Client: The target is a cupin type-2 domain-containing protein: MSDYTIKRLEDVEDVLGDYPGEMRMMTSDLGAEQVAFTYRRMPQHTGGKGSYGHRHKEQEEIYFVASGRLQFKLGDDIVELERGAALRVPPETWRSVWNDEPKDAELIIVSKRVEGGSREDAEYLENFWPE

The starting nanobody is: EVQLLESGGGEVQPGGSLRLSCAASGFTFSDSVMSWYRQAPGKQREWVSTIRPYGRTSYAESVKGRFTISRDNAKNTLYLQMSSLRAEDTAVYYCAKKIDVPPYFFNDPDDLFYWGQGTLVTVKP

Modelled complex:
């Protein structure tokens, strides 16, 4: 009974602040120890195009497109994925995501939870995705 | 350096009220997104409420209508007015300041905030 946790999106903080869309990191609210879980809602023209990308030292990530269609820059490649697609990204691959469609997209991100937090594990690169 | 110091916790009867304060320093308070989180004994830290620089607020469903977040930029102080308190509101309450980078690189809210030390609120059974 007490070995599980249920959380609904509306009870997890939207961490985007003034940025368009929605991002709710459910990992800590769920008490997850080994796996991280994040929900993103991405309106048109949101994401990292024209700006940055990131990669990790240890965190393997799986991106699942729950709604809409999204462009992903993966190293030098650009791929477009629609609802139902899952994408595994190794830690070392530079990546960024972009919604070019008028419809909001929804994205689930599942990753390894890294001891000491994800801040020390992430690297970013300005101008990774030129306009 | 960022410092956050909570106060105002204590014991209260069910249905009672408390106001928590968080004194902030080491950053431009008026430009910052500030939040309250809480952690009940044996449970995970959970979001309570957020206030943005120009006063726009949001609340977890479990506290809507009972808790009010506010800020006083002249005093660099964040507040949480709690009313209609219930036993399930018993927790250590934490003041949190959102870091100044986009959150897209992270998957854990513990990485997005500077945290205070917390103040204990106990609602008697």
């Amino acid at each position: 009974m007490s070995d599980y946790t249920i959380k609904r999106l509306e009870d997890v903080e939207d961490v985007l602040g003034d940025y368009p869309g929605e991002m709710r990191m459910m990992t800590s609210d769920l008490g997850a120890e080994q796996v991280a879980f994040t929900y993103r809602r991405m309106p048109q023209h949101t994401g990292g195009k024209g700006s940055y990308g990131h990669r990790h030292k240890e965190q393997e990530e799986i991106y699942f497109v729950a709604s809409g269609r999204l462009q992903f820059k993966l190293g030098d490649d650009i791929v477009e994925l629609e609802r139902g697609a899952a994408l595994r990204v190794p830690p070392e691959t530079w990546r960024s995501v972009w919604n070019d469609e008028p419809k909001d997209a929804e994205l689930i991100i599942v990753s390894k939870r890294v001891e000491g937090g994800s801040r020390e594990d992430a690297e970013y690169l300005e101008n990774f995705w030129p306009e | 350096e960022v410092q956050l110091l909570e106060s105002g916790g204590g014991e209260v009867q069910p249905g009672g009220s408390l106001r928590l304060s968080c004194a902030a320093s080491g950053f431009t308070f008026s430009d910052s997104v500030m939040s309250w989180y809480r952690q009940a004994p044996g449970k995970q830290r959970e979001w309570v409420s957020t206030i943005r620089p120009y006063g726009r607020t949001s609340y977890a469903e479990s506290v809507k209508g009972r808790f009010t977040i506010s800020r006083d930029n002249a005093k660099n102080t964040l507040y949480l007015q709690m009313s209609s308190l219930r036993a399930e509101d018993t927790a250590v309450y934490y003041c949190a300041k959102k870091i100044d980078v986009p959150p897209y690189f992270f998957n854990d809210p513990d990485d997005l905030f500077y945290w205070g030390q917390g103040t204990l609120v106990t609602v008697k059974p």

Consultant: All structures and binding outcomes here are computed predictions, not measurements.

Client: Numbering sequentially along each chain, binder Y104 rests on target L16 and R40, while binder N107 touches target A36 and hydrogen-bonds to T27, Q59, S111 and S118. Is the Y104D/N107T variant predicted to bind more strongly?

Consultant: No, it appears comparable, so the start stays. D104 forms a salt bridge with target R40 and a backbone bond to H54, while T107 keeps only its backbone bonds. Gains and losses may cancel.

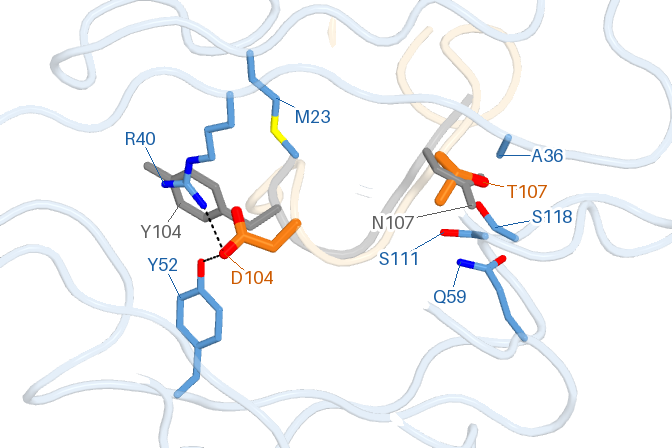
Y104D and N107T near target R40, Q59 and S111, with old side chains gray, new ones orange and target residues blue. Dashes in these pictures mark polar contacts in a single prediction; some don't hold up in repeat predictions, and the text doesn't count them.

Client: Binder T50 hydrogen-bonds to target E13, and binder D110 grazes target S28 and R113. Is T50S/D110S a predicted gain, loss or neutral?

Consultant: Neutral. Serine retains a hydroxyl and the bond to target E13, and S110 remains peripheral, which probably explains it.

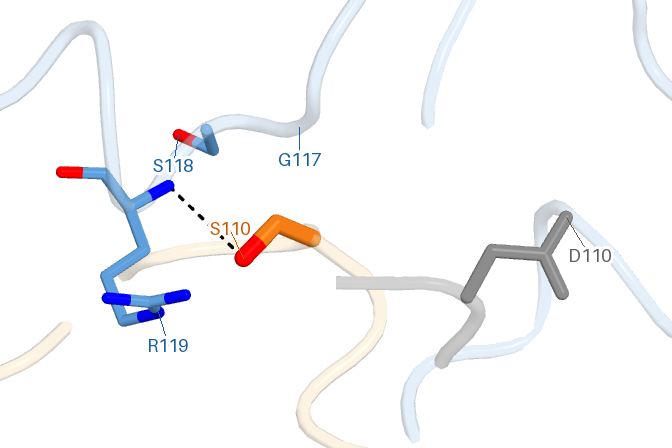
D110S near target G117, S118 and R119, with the old binder overlaid on the new pose.

Client: Binder S35 also hydrogen-bonds to target E13, and binder P103 sits against target V15, L16 and M23. What affinity change is expected for S35R/P103Y?

Consultant: A decrease. No reliable pose emerges, so crowding by the larger side chains is only a guess.

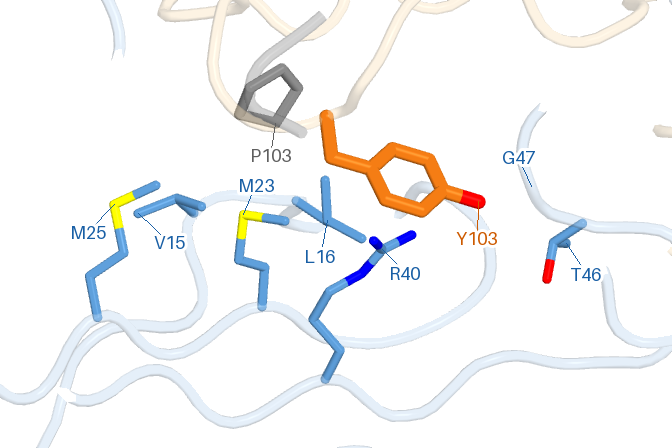
P103Y near target V15, L16 and M23.

Client: Binder Y59 brushes target E10, while binder D111 lies along target G117 to R119, hydrogen-bonding to S118 and R119. Does Y59N/D111K strengthen, weaken or preserve binding?

Consultant: Preserves it, by this prediction. N59 has no stable contact, and K111 rests on target G116 instead. The aspartate's bonds seem dispensable.

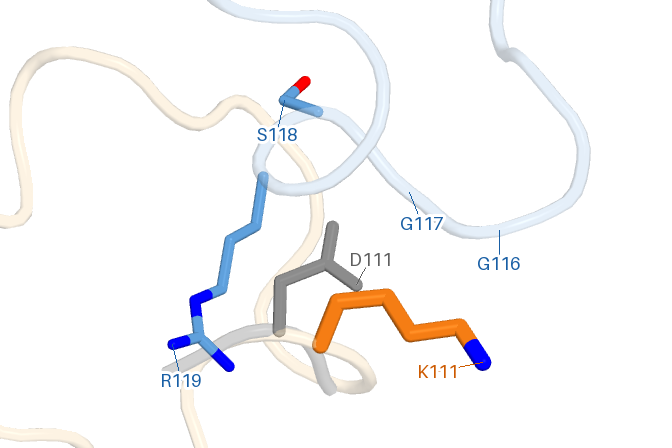
D111K beside target G116 to R119.

Client: Binder L112 packs against target V15 and M25, and binder F113 skims target E13 and R119. Is L112M/F113L bad news for binding?

Consultant: Yes, predicted binding suffers. The binder's placement is too uncertain for contacts to explain why.

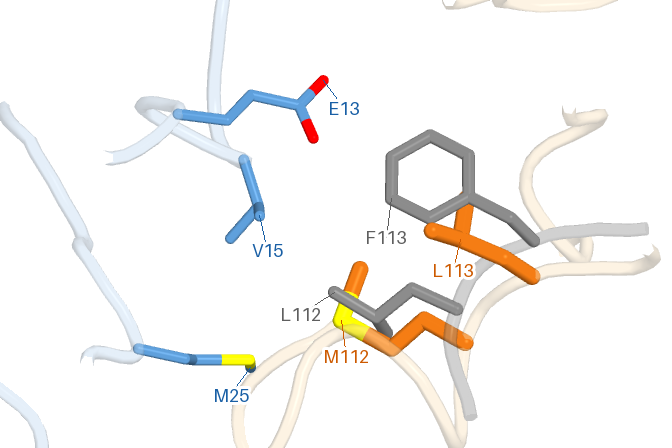
L112M and F113L near target E13, V15 and M25.

Client: Y59K/N107F changes the binder's light touch on target E10 and its bonds around target Q59 and S111. Is it predicted to bind more strongly?

Consultant: No, it appears comparable. K59 still grazes target E10, and F107 trades hydrogen bonds for packing against target S118. New contacts from binder Q44 and W47 to target D29 may compensate.

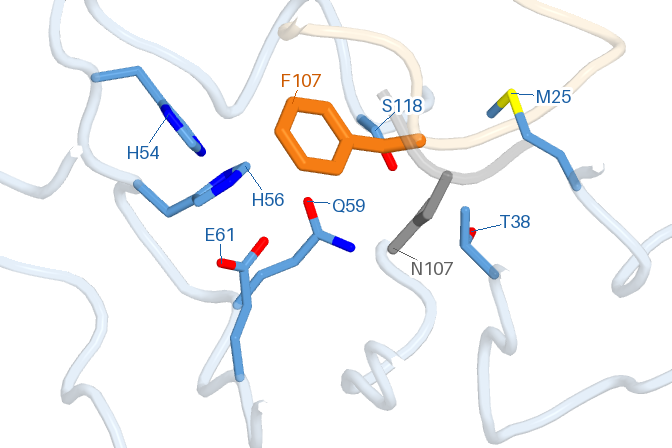
N107F near target H54, Q59 and S118.

Client: Neither Y54 nor I99 of the binder contacts the target consistently. How would you label Y54S/I99L: gain, loss or neutral?

Consultant: A large predicted gain, making this the best design so far. In CDR2, S54 hydrogen-bonds to target D18 through both backbone and side chain. In CDR3, L99 packs against target R119. A small hydroxyl plausibly suits the carboxylate, and leucine the arginine's hydrocarbon stem, but their contributions can't be separated.

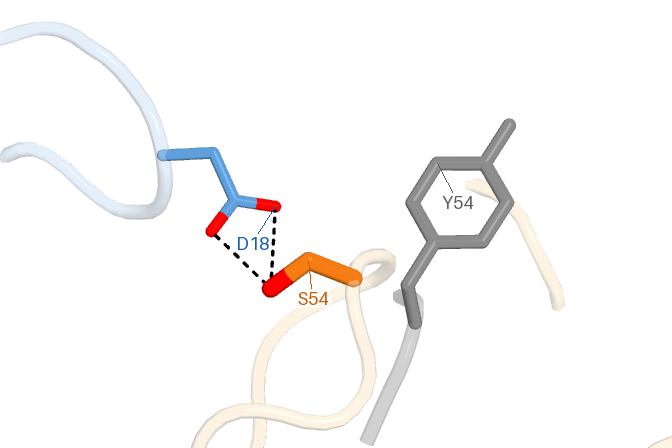
Y54S beside target D18, with the old binder overlaid on the new pose.

Client: In that design, binder R52 lies against target G17 and D18, bonding to G17's backbone, and binder L99 meets target R119. What affinity change is expected for R52H/L99E?

Consultant: A decrease. E99 gains a salt bridge to target R119, but H52 only packs against target G17, and binder S54 loses its bonds to target D18. The new charge pair apparently can't repay CDR2's loosened grip.

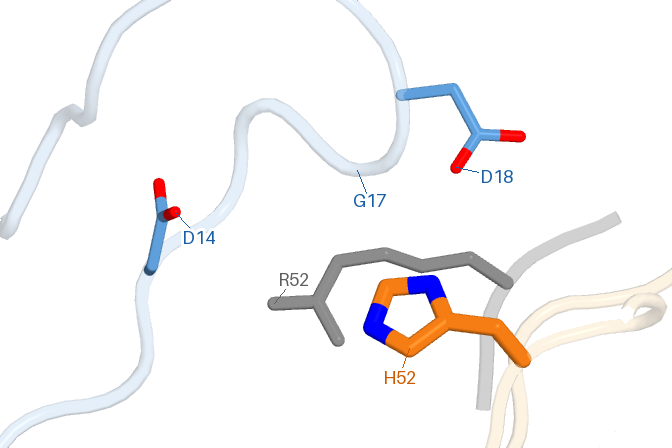
R52H near target D14, G17 and D18.

Client: Binder P53 grazes target D18, while binder D108 hydrogen-bonds to target S28 and pairs with R113. Does P53H/D108Q strengthen, weaken or preserve binding?

Consultant: Weakens it, as modelled. H53 bonds to target D18 and Q108 to target V114's backbone, but the salt bridge disappears, as does binder S54's backbone bond. Either loss could matter.

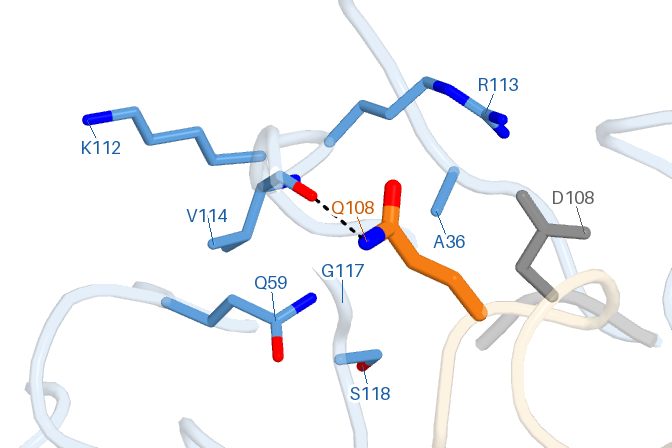
D108Q near target R113, V114 and S118.

Client: Binder S35 bonds to target E13, and binder F106 rests on target S118 and R119. Is S35I/F106M bad news?

Consultant: Yes, predicted binding suffers badly. The pose shifts, M106 makes only glancing contacts, and binder I35 and Y37 both lack a hold on target E13. Isoleucine offers that carboxylate no hydrogen bond, which probably contributes.

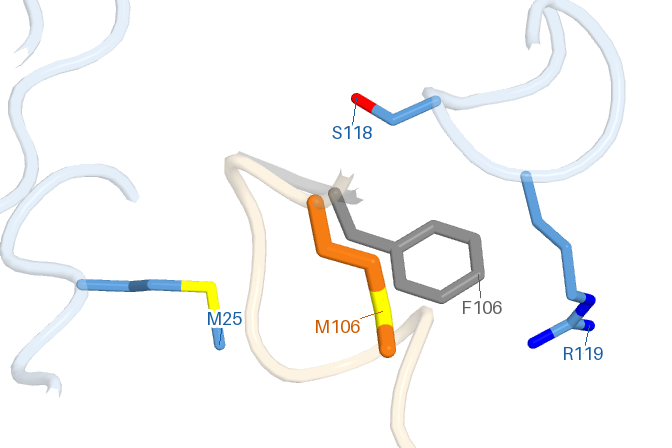
F106M near target M25, S118 and R119.

Client: Binder P53 brushes target D18, and binder D110 now hydrogen-bonds to target S28. Is P53G/D110P predicted to bind more strongly?

Consultant: No, it appears to bind far more weakly. G53 still brushes target D18, while P110 exchanges the bond for packing against target G117. Binder R52, S54 and R56 all lose contacts, so removing one proline and adding another may reshape the loops.

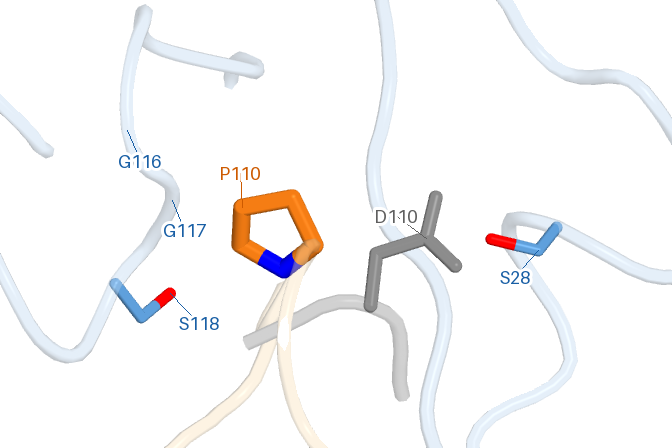
D110P near target S28 and G117.

Client: Binder S54 bonds to target D18, and binder F106 leans on target S118 and R119. Is S54Q/F106E a gain, loss or neutral?

Consultant: A large predicted loss. Q54 still bonds to target D18, though no longer through its backbone, and E106 hardly engages. Losing that bond and the aromatic packing may both hurt.

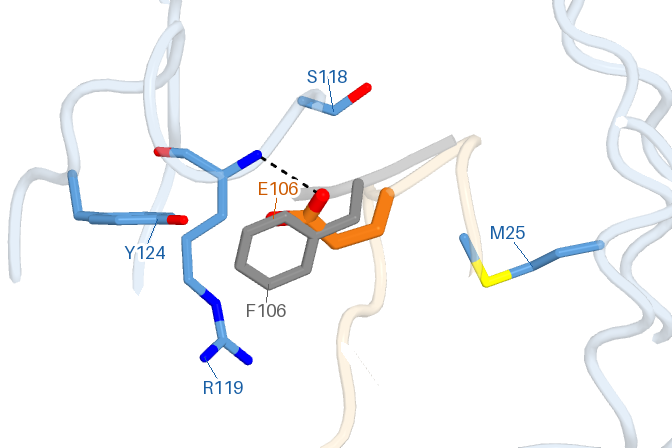
F106E near target S118, R119 and Y124.

Client: Binder F105 contacts target Y52, H54 and Y124, and binder N107's partners include target Q59, S111 and K112. What affinity change is expected for F105L/N107T?

Consultant: None to speak of. L105 still meets target H54 and Y124. T107 drops those partners but holds target T27, A36 and S118. A ring seems optional at binder position 105.

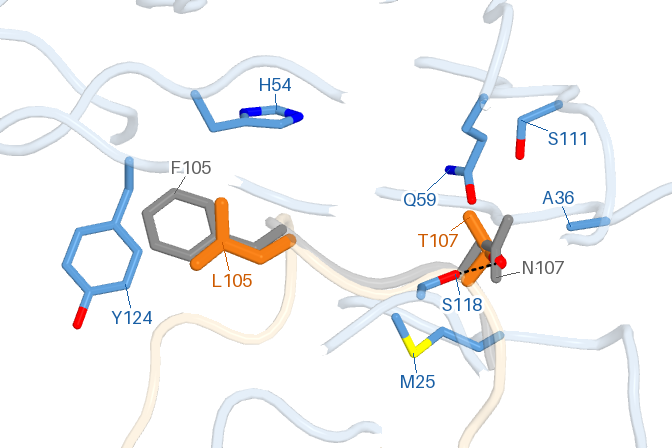
F105L and N107T near target A36, H54, S118 and Y124.

Client: Binder P103 touches target V15, L16 and M23, and binder Y104 now touches target M23 and R40. Is P103I/Y104D bad news?

Consultant: No, good news: predicted binding rises, and this becomes the best design so far. I103 covers the same hydrophobic patch, while D104 pairs with target R40 and makes a backbone bond to H54. Y104D gives no gain alongside N107T, so isoleucine's fit may matter, but no variant isolates it.

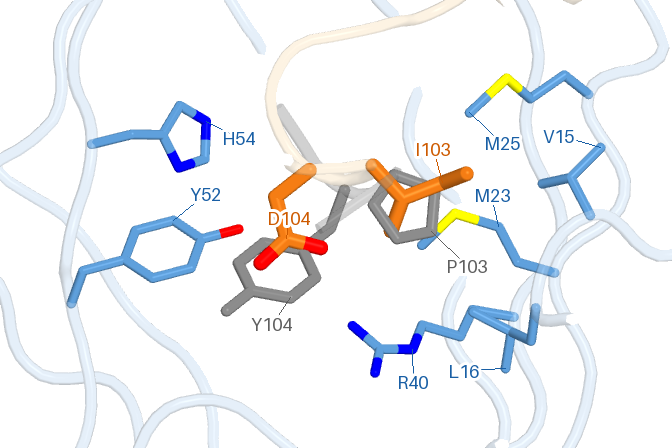
P103I and Y104D near target V15, L16, M23, R40 and H54.

Client: From there, binder I103 covers that patch, and binder F106 meets target M25, S118 and R119. Is I103W/F106E predicted to bind more strongly?

Consultant: No, it appears to bind more weakly. W103 only skims target L16 and M23, and E106 swaps its packing for a hydrogen bond to target Y124. Tryptophan may be too bulky and glutamate too polar.

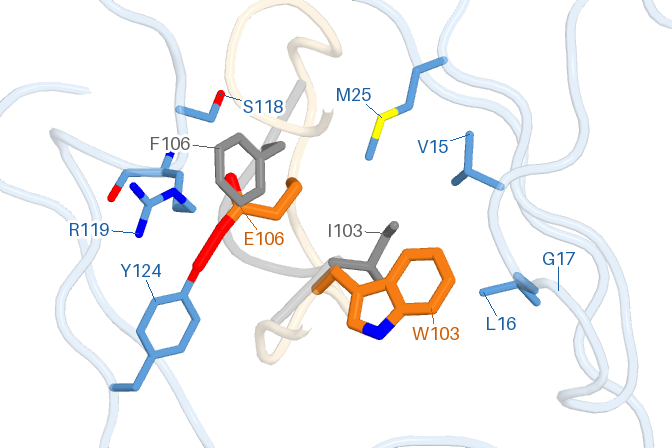
I103W and F106E near target L16, M25, R119 and Y124.

Client: Binder N107 bonds to target T27, Q59, S111, K112 and S118, and binder P109 rests on target M25. Is N107V/P109D a gain, loss or neutral?

Consultant: Neutral, as predicted here. D109 still meets target M25, while V107 merely grazes target M25 and S118. The contacts don't explain why losing those bonds costs so little.

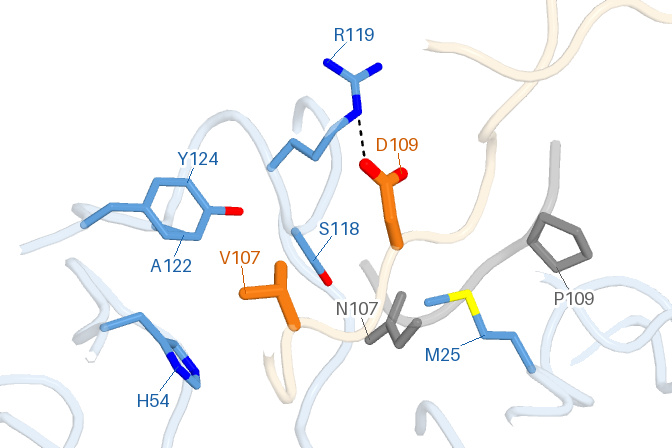
N107V and P109D near target M25 and S118, with the old binder overlaid on the new pose.

Client: Binder I103 contacts target V15, L16 and M23, and binder L112 contacts target V15 and M25. What affinity change is expected for I103F/L112Y?

Consultant: A decrease. F103 loses target M23, and Y112 loses target V15. Flat rings probably fit this surface less well than branched aliphatic side chains.

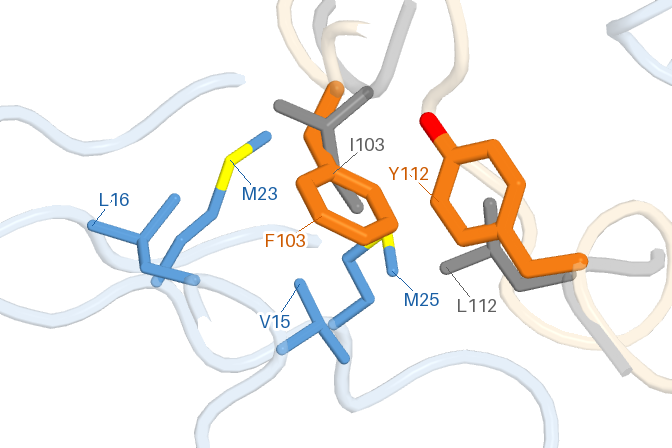
I103F and L112Y near target V15, L16, M23 and M25.

Client: Binder S35 bonds to target E13, and binder F113 now packs against it too. Is S35L/F113I bad news?

Consultant: Yes, predicted binding suffers greatly. The binder shifts: L35 scarcely reaches target E13, I113 has no lasting contact, and binder Y37 lets go. A new salt bridge from binder K98 to that glutamate apparently can't replace the hydroxyls and ring around it.

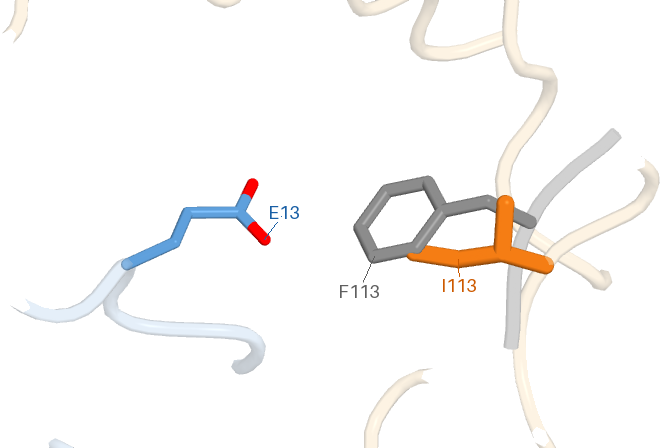
F113I beside target E13.

Client: Which design is best overall?

Consultant: The one carrying Y54S, I99L, P103I and Y104D. It is predicted to bind far better than the start, with moderate confidence in its interface: EVQLLESGGGEVQPGGSLRLSCAASGFTFSDSVMSWYRQAPGKQREWVSTIRPSGRTSYAESVKGRFTISRDNAKNTLYLQMSSLRAEDTAVYYCAKKLDVPIDFFNDPDDLFYWGQGTLVTVKP

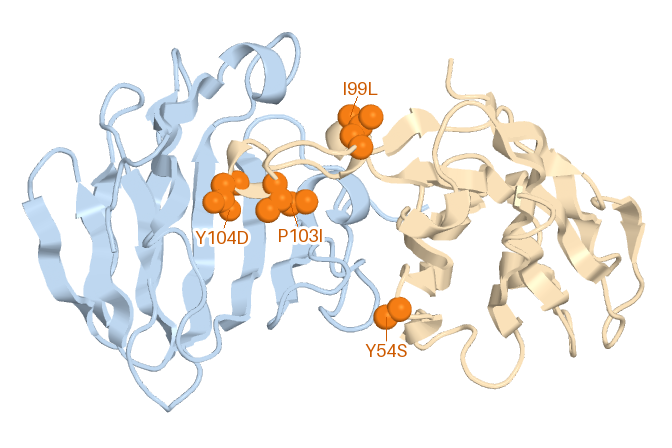
The final complex, with the target pale blue, the binder pale orange and side chains that differ from the start as orange spheres.

Client: What does this target want from a binder?

Consultant: The predictions favor hydrogen-bond donors around its acidic loop: binder S35, Y37 and T50 for target E13, binder S54 for target D18, and binder R52 for target D14 and G17. They favor branched hydrophobic side chains at binder 103 and 112 against target V15, L16, M23 and M25, and phenylalanine at binder 106 against target M25, S118 and R119. Binder aspartates 104 and 108 complement target R40 and R113. Binder positions 59, 107 and 111 appear tolerant.

Because the mutations come in pairs, individual blame is an inference. Still, the predictions argue against large side chains at binder 35, aromatics at 103, methionine or glutamate at 106, and changes that loosen CDR2's hold on target D18.